Interviewer: What is the target?

Designer: Amidohydrolase 2, from Sphingomonadaceae, possibly just one domain of it. The site spans its N-terminal tail, the following helix and an exposed strand.

Interviewer: The target sequence is MSDHGHLLRDIMARLGEIPEPCSISMQSPMTIVEMGLIDDVTISADGKVSVALCLTDTGCVHYMSMTRFIADALTPLDGVTGVEVRQVLDKLWTDDRVQRRAS

The starting minibinder, our first template, is SPRRYMGLSPEEMMRLAGVNSPAALYRMRPLFVRFDEEYGRWVAIRIDKNGDYYLRFFDTREEALRFARERGLIPIFV

Predicted structure:
């Protein structure tokens, strides 16, 4: 049984470094993880990673840039053989998804 | 720490599920569910018989339980 658990931790750490483009102009810019954009992550047995995004606006002009940033961040990780990003269109993003940090 | 449950190892999964082999784990079909305080969201992790790892976020505990019920998964709160 492949230990993709360590890879999943690495994936989430790298995703947590990607700024959410619409938030950059806000007083407190946030990452795509902090904004609750990540809906699911799948790692296939052969190392293909699929990331599903639920965007704040389904017509977000930054979607393609986020796709590129995610692919660039994850592709170098050991064990990753491919990266796919898709958009969740059957759910609406709400601000309840925004991360509250615990101390 | 909340982060270690985000990427559970096979050994951690077997320990949390109370089984001693990968085959027993696959037969049980567990869904490991936790509220992740760092991410502020409910997180569910599972592995299927093909070895694919799944992580999914939910807004509420009930959504995670419904997800498990709909798929015949055994929720294990961690």
């Amino acid at each position: 049984m492949s230990d993709h658990g360590h890879l999943l931790r690495d994936i989430m750490a790298r995703l947590g470094e990607i700024p959410e483009p619409c938030s950059i102009s806000m007083q407190s810019p946030m990452t795509i993880v902090e904004m609750g954009l990540i809906d699911d992550v799948t790692i296939s047995a052969d190392g293909k990673v699929s990331v599903a995004l639920c965007l704040t606006d389904t017509g977000c002009v930054h979607y393609m840039s986020m796709t590129r940033f995610i692919a660039d961040a994850l592709t170098p990780l050991d064990g990753v053989t491919g990266v796919e990003v898709r958009q969740v269109l059957d759910k609406l993003w709400t601000d309840d998804r925004v991360q509250r940090r615990a101390s | 720490s909340p982060r270690r449950y985000m990427g559970l190892s096979p050994e951690e999964m077997m320990r949390l599920a109370g089984v001693n082999s990968p085959a027993a784990l696959y037969r049980m079909r567990p869904l490991f569910v936790r509220f992740d305080e760092e991410y502020g969201r409910w997180v569910a992790i599972r592995i299927d018989k093909n070895g694919d790892y799944y992580l999914r976020f939910f807004d509420t505990r009930e959504e995670a339980l419904r997800f498990a019920r709909e798929r015949g998964l055994i929720p294990i709160f961690v």

How do they meet?

Designer: The binder strand from Asp52 to Phe57 pairs with target residues Asp39 to Ala45, while two binder helices surround target Met1. All structures and outcomes here come from prediction and may not reflect real binding.

Interviewer: Up, down or flat: predicted binding after p.Asp52Asn + p.Tyr53Phe + p.Arg56Tyr?

Designer: Far down, with no reliable binding pose. In the template, Asp52 hydrogen-bonds to the backbone of target Ala45, Tyr53 rests on target His4 and Gly5, and Arg56 forms a salt bridge with target Asp40. The mutant removes two charges and a hydroxyl together, so the blame cannot be divided.

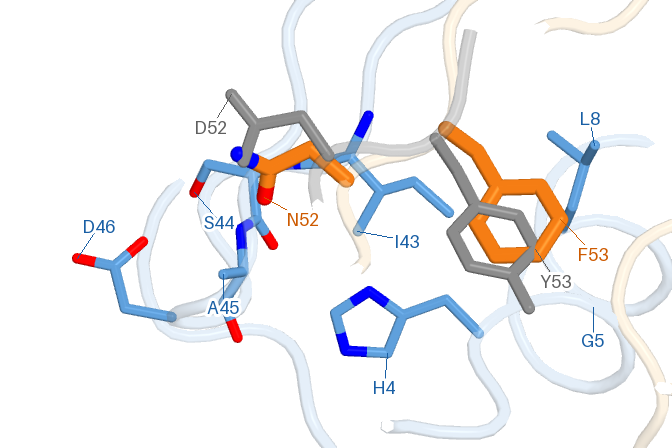
Changes p.Tyr53Phe + p.Asp52Asn overlaid on the template's pose near target His4, Gly5 and Ser44, with old side chains gray, new ones orange and target residues blue. Only one of the repeated predictions is pictured each time, with dashes for its possible hydrogen bonds; the text goes by what most predictions agree on, which may be fewer bonds.

Interviewer: Is p.Pro22Val + p.Asp52Glu + p.Leu55Glu predicted to bind more strongly or more weakly than the template?

Designer: Much more weakly, and its placement is uncertain. Binder Pro22 touched target Met1, and Leu55 lay against target Leu8. A charge beside that leucine could be costly, but this mutant doesn't isolate it.

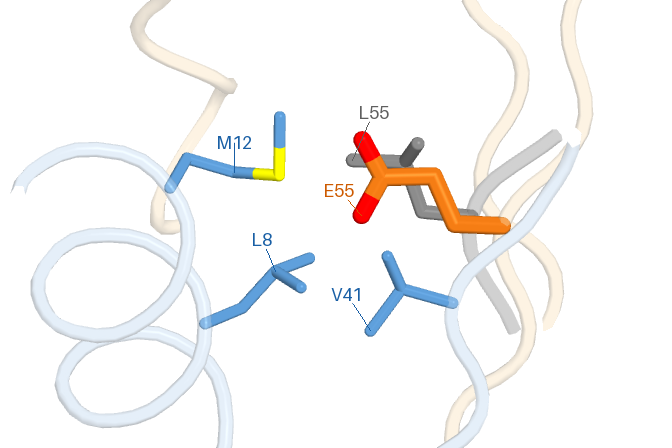
Change p.Leu55Glu overlaid on the template's pose, by target Leu8, Met12 and Val41.

Interviewer: Does p.Glu37Asp + p.Tyr53Phe + p.Arg56Tyr damage predicted binding?

Designer: It does, severely, leaving no dependable pose. Binder Glu37 had no steady target contact, so suspicion falls on the two strand changes, shared with the first mutant.

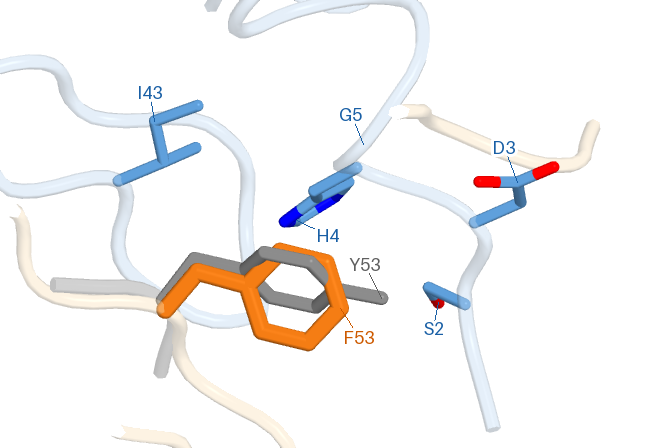
Change p.Tyr53Phe overlaid on the template's pose, by target His4, Gly5 and Ile43.

Interviewer: Does p.Asp52Glu + p.Arg56Glu + p.Phe57Val gain or lose predicted affinity?

Designer: It loses a great deal, and no convincing complex forms. Glu56 would face target Asp40 with a like charge, and valine offers less surface than Phe57 did against target Met12 and Ile38. Any of the three could contribute.

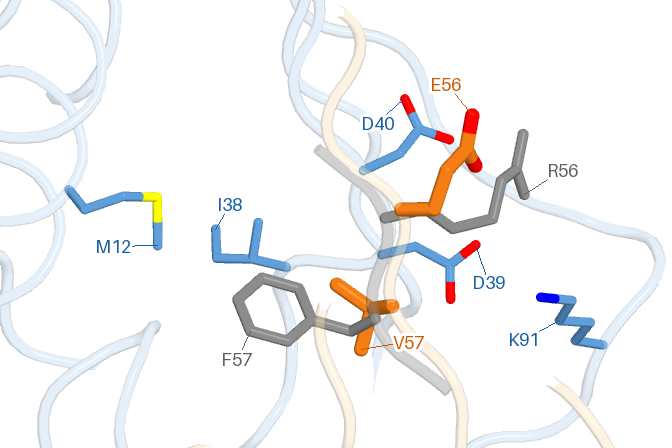
Changes p.Phe57Val + p.Arg56Glu overlaid on the template's pose, by target Met12, Ile38 and Asp40.

Interviewer: Do the predictions say p.Tyr53Thr favours binding or disfavours it?

Designer: It strongly favours it. Tyrosine lay on target His4 and Gly5. Threonine still touches His4, adds a hydrogen bond to it and keeps the backbone pairing with target Ile43. Binder Met14 also reaches target Met1, and binder Gly51 bonds to target Ser2. A small, strand-friendly residue probably lets the target's tail settle closer. This becomes the template.

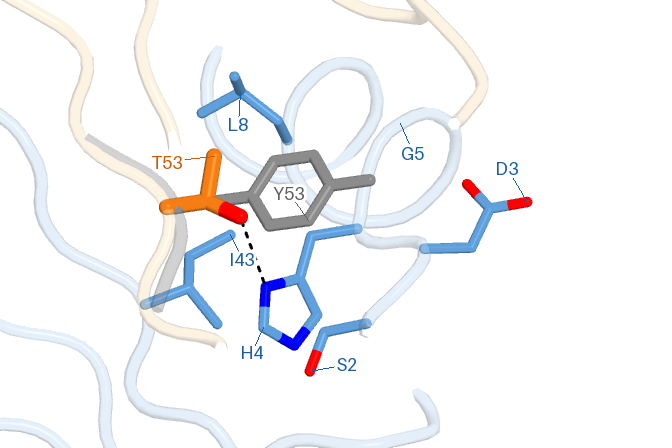
Change p.Tyr53Thr beside target His4, Gly5 and Ile43.

Interviewer: Is predicted binding up, down or flat after p.Arg4Ser + p.Tyr39Arg + p.Leu55Ala?

Designer: Sharply down, with no trustworthy pose. Binder Arg4 lay against target Arg9, Tyr39 against target Met12 and Val33, and Leu55 against target Leu8. Thinning two hydrophobic contacts at once may outweigh any relief from separating the arginines.

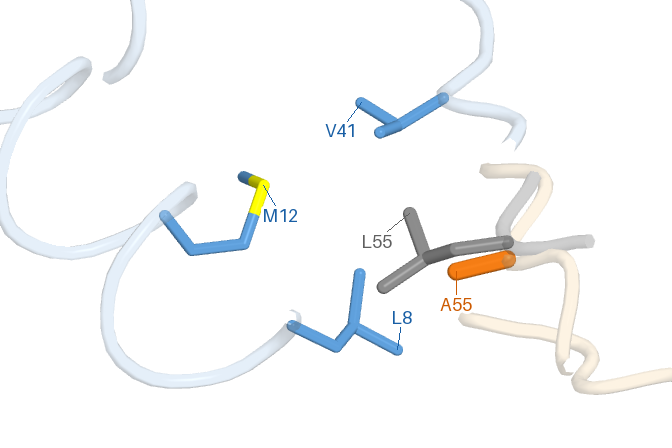
Change p.Leu55Ala overlaid on the template's pose, by target Leu8, Met12 and Val41.

Interviewer: Which describes p.Ile47Tyr in the predictions, a stronger binder or a weaker one?

Designer: A far weaker one. Isoleucine touched target Met1. Tyrosine keeps that contact and adds a hydrogen bond to the backbone of target Ser2, but binder Met14 and Leu25 both lose Met1. The larger ring seems to disturb the pocket around that methionine.

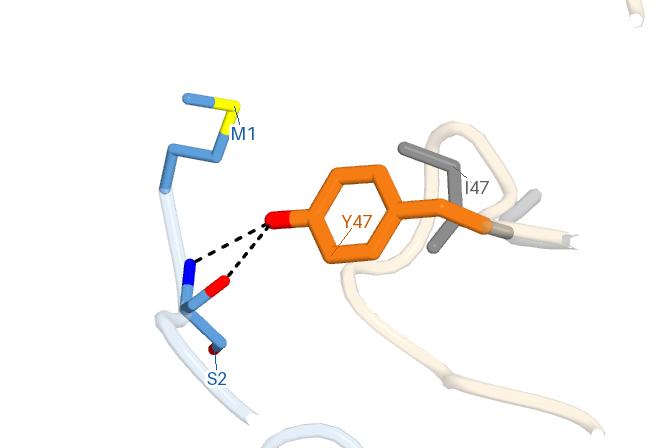
Change p.Ile47Tyr beside target Met1 and Ser2.

Interviewer: Is p.Asp52Glu alone expected to harm binding?

Designer: Yes, badly. Aspartate touched target Ser44 and bonded to the Ala45 backbone. Glutamate touches Thr42 and Ser44 but loses that bond, suggesting that length matters even when charge is preserved. New salt bridges from binder Asp59 and Glu63 to target Arg97 and Lys91 don't compensate.

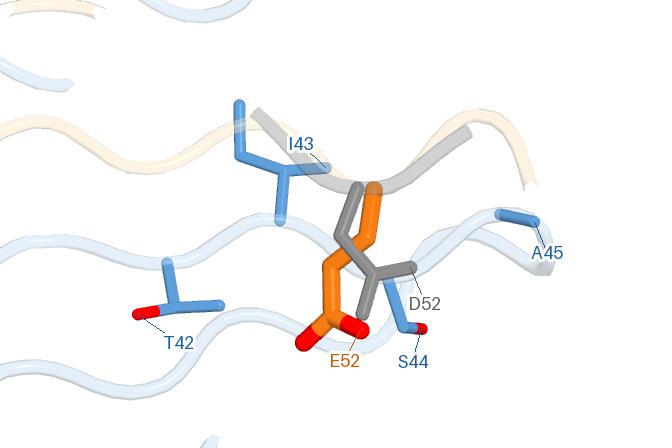
Change p.Asp52Glu beside target Thr42, Ser44 and Ala45.

Interviewer: Is affinity predicted to rise or fall with p.Arg4Ile + p.Glu38Ala + p.Asp52Glu?

Designer: It falls steeply, and the pose is unresolved. Binder Arg4 neighboured target Arg9, and Glu38 made a backbone hydrogen bond with target Gln99. Glu52 is costly by itself, so we learn little about the other two.

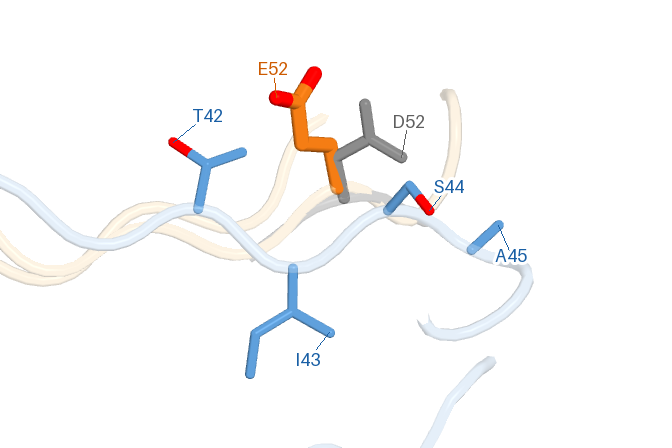
Change p.Asp52Glu with target Thr42, Ser44 and Ala45.

Interviewer: Does p.Phe57Gln help or hinder modelled binding?

Designer: It hinders it greatly, leaving no credible pose. The phenyl ring covered target Met12 and Ile38 while its backbone paired with target Asp39. A flexible, polar amide is presumably a poor cover for that greasy patch.

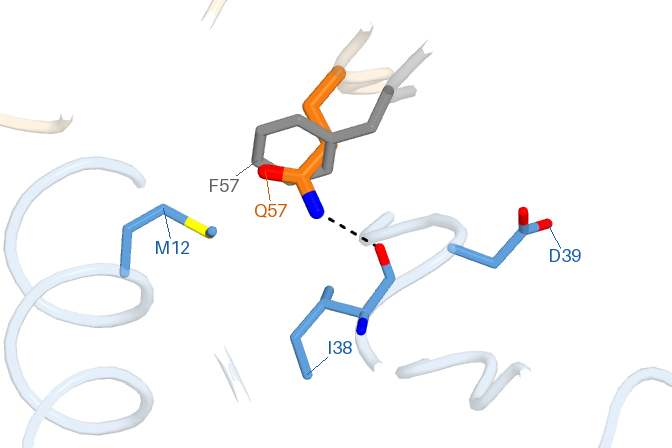
Change p.Phe57Gln beside target Met12, Ile38 and Asp39.

Interviewer: Up, down or flat for predicted binding with p.Leu55Glu alone?

Designer: Far down, again without a reliable pose. Leucine sat against target Leu8, its backbone paired with target Val41. A carboxylate there would probably be stripped of water with no partner for its charge.

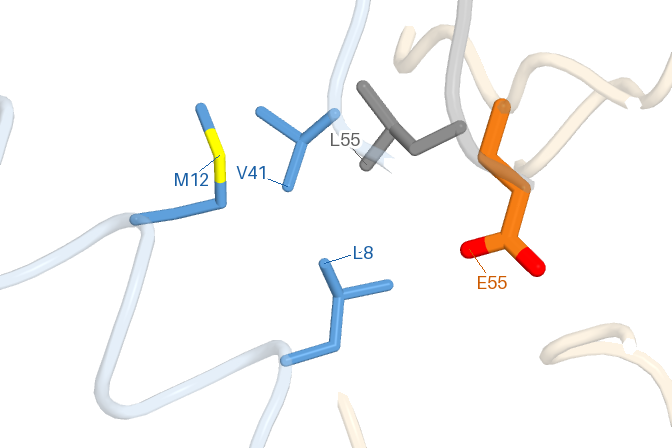
Change p.Leu55Glu beside target Leu8, Met12 and Val41.

Interviewer: Is p.Pro22Glu modelled as stronger or weaker than the template?

Designer: Weaker, though the drop is less drastic. Proline touched target Met1, whereas glutamate makes no steady contact, and binder Met14 loses Met1 too. The methionine appears to prefer nonpolar neighbours.

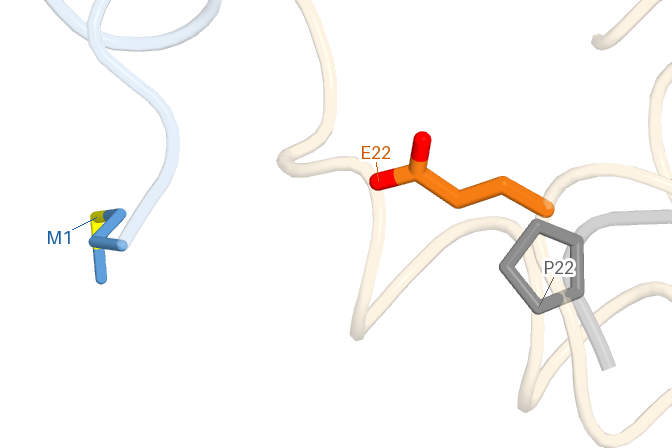
Change p.Pro22Glu beside target Met1.

Interviewer: Does predicted binding suffer with p.Pro10Phe + p.Leu25Met + p.Glu38Ser?

Designer: It suffers heavily. Binder Pro10 touched target Met1 and Asp3, but phenylalanine only grazes Asp3. Binder positions 14, 22 and 25 also lose Met1, while Ser38 keeps the backbone bond to target Gln99. That points to the disrupted Met1 pocket, without singling out one change.

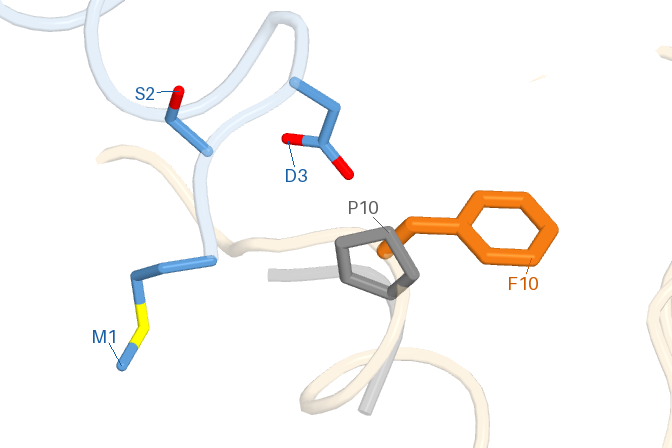
Change p.Pro10Phe beside target Met1, Ser2 and Asp3.

Interviewer: Does p.Leu55Trp gain or lose affinity in the predictions?

Designer: It loses a lot. Tryptophan keeps leucine's contacts with target Leu8 and Val41 and also reaches His4 and Ile43. However, binder Ile45 loses Leu8, and the bond from binder Gly51 to target Ser2 goes. The ring may simply be too bulky for this space.

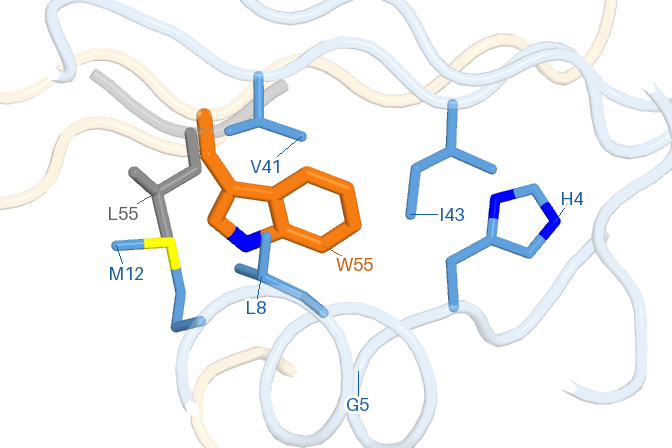
Change p.Leu55Trp among target His4, Leu8, Val41 and Ile43.

Interviewer: Is p.Glu11Ala + p.Glu38Trp + p.Thr60Ser expected to favour binding or disfavour it?

Designer: It favours it. Binder position 38 trades its backbone bond with target Gln99 for contact with target Arg101, and aromatic rings often sit well against arginine. Positions 11 and 60 make no steady contact before or after. Binder Asp59 and Glu63 gain salt bridges to target Arg97 and Lys91. Credit belongs to the set, and all three changes enter the template.

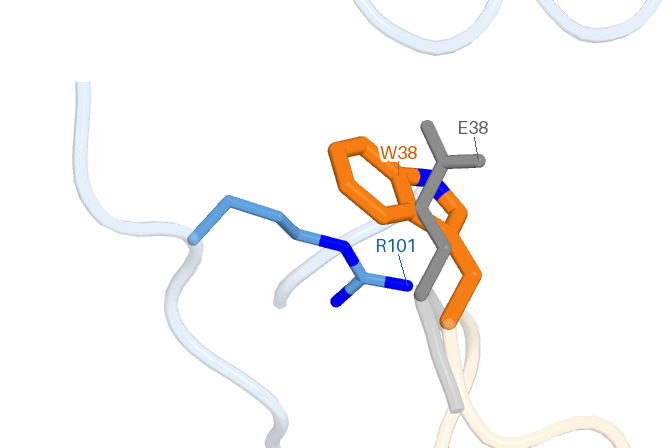
Change p.Glu38Trp beside target Arg101.

Interviewer: And predicted binding after p.Val43Ser: up, down or flat?

Designer: Up. Neither valine nor serine at this binder strand position steadily touches the target, so direct contacts don't explain it. Elsewhere, binder Tyr5 settles on target Leu8 and Met12, while Tyr39 leaves Met12 and Arg56 loses its salt bridge with target Asp40. The effect is probably indirect. Ser43 joins the template.

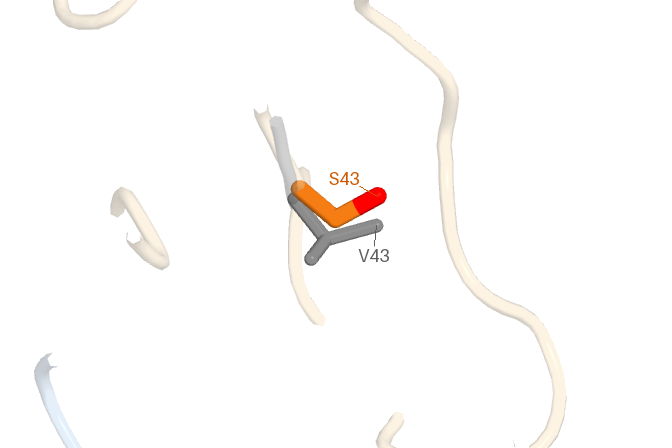
Change p.Val43Ser, with no target residue close enough to draw.

Interviewer: Does p.Arg41His make a stronger or weaker predicted binder?

Designer: A much weaker one. Arginine hydrogen-bonded to the backbone of target Ile38 and formed a salt bridge with target Asp39, despite nearby target Lys91 and Arg97. Histidine only touches target Gln99. Shorter and mostly uncharged, it apparently cannot replace either interaction.

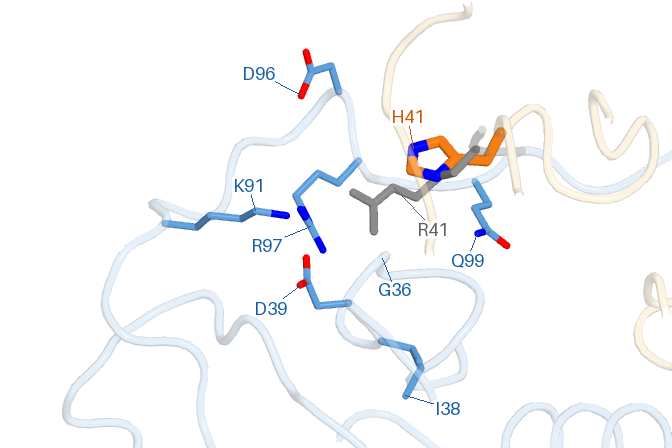
Change p.Arg41His near target Ile38, Asp39 and Gln99.

Interviewer: Which design comes out best?

Designer: The one carrying p.Glu11Ala + p.Glu38Trp + p.Val43Ser + p.Tyr53Thr + p.Thr60Ser. It is predicted to bind far better than the start, with a confidently modelled interface.

Its sequence is SPRRYMGLSPAEMMRLAGVNSPAALYRMRPLFVRFDEWYGRWSAIRIDKNGDTYLRFFDSREEALRFARERGLIPIFV

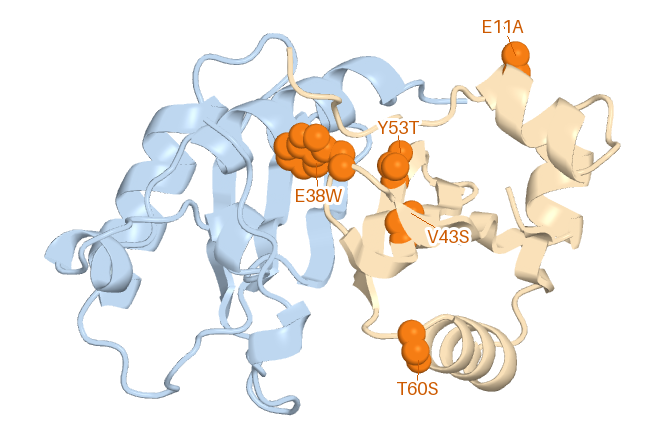
The final complex, with the target pale blue, the binder pale orange and side chains that differ from the start as orange spheres.

Interviewer: So what does this target want from a binder?

Designer: The predictions favour a paired strand with closely fitted side chains: short Asp52 by target Ser44 and Ala45, small polar Thr53 by His4, medium hydrophobic Leu55 on Leu8, and aromatic Phe57 over Met12 and Ile38. They favour a nonpolar pocket for target Met1, built from binder Pro10, Met14, Pro22, Leu25, Tyr26 and Ile47, and a long, positive Arg41 reaching target Ile38 and Asp39. Binder Ser43 helps, apparently indirectly, and Trp38 near target Arg101 is supported only as part of a group.

They disfavour polar or charged replacements on the hydrophobic patches, extra bulk at binder positions 47 and 55, lengthening Asp52 and shortening Arg41. An added contact is a poor bargain when it displaces those already holding the target's tail and helix.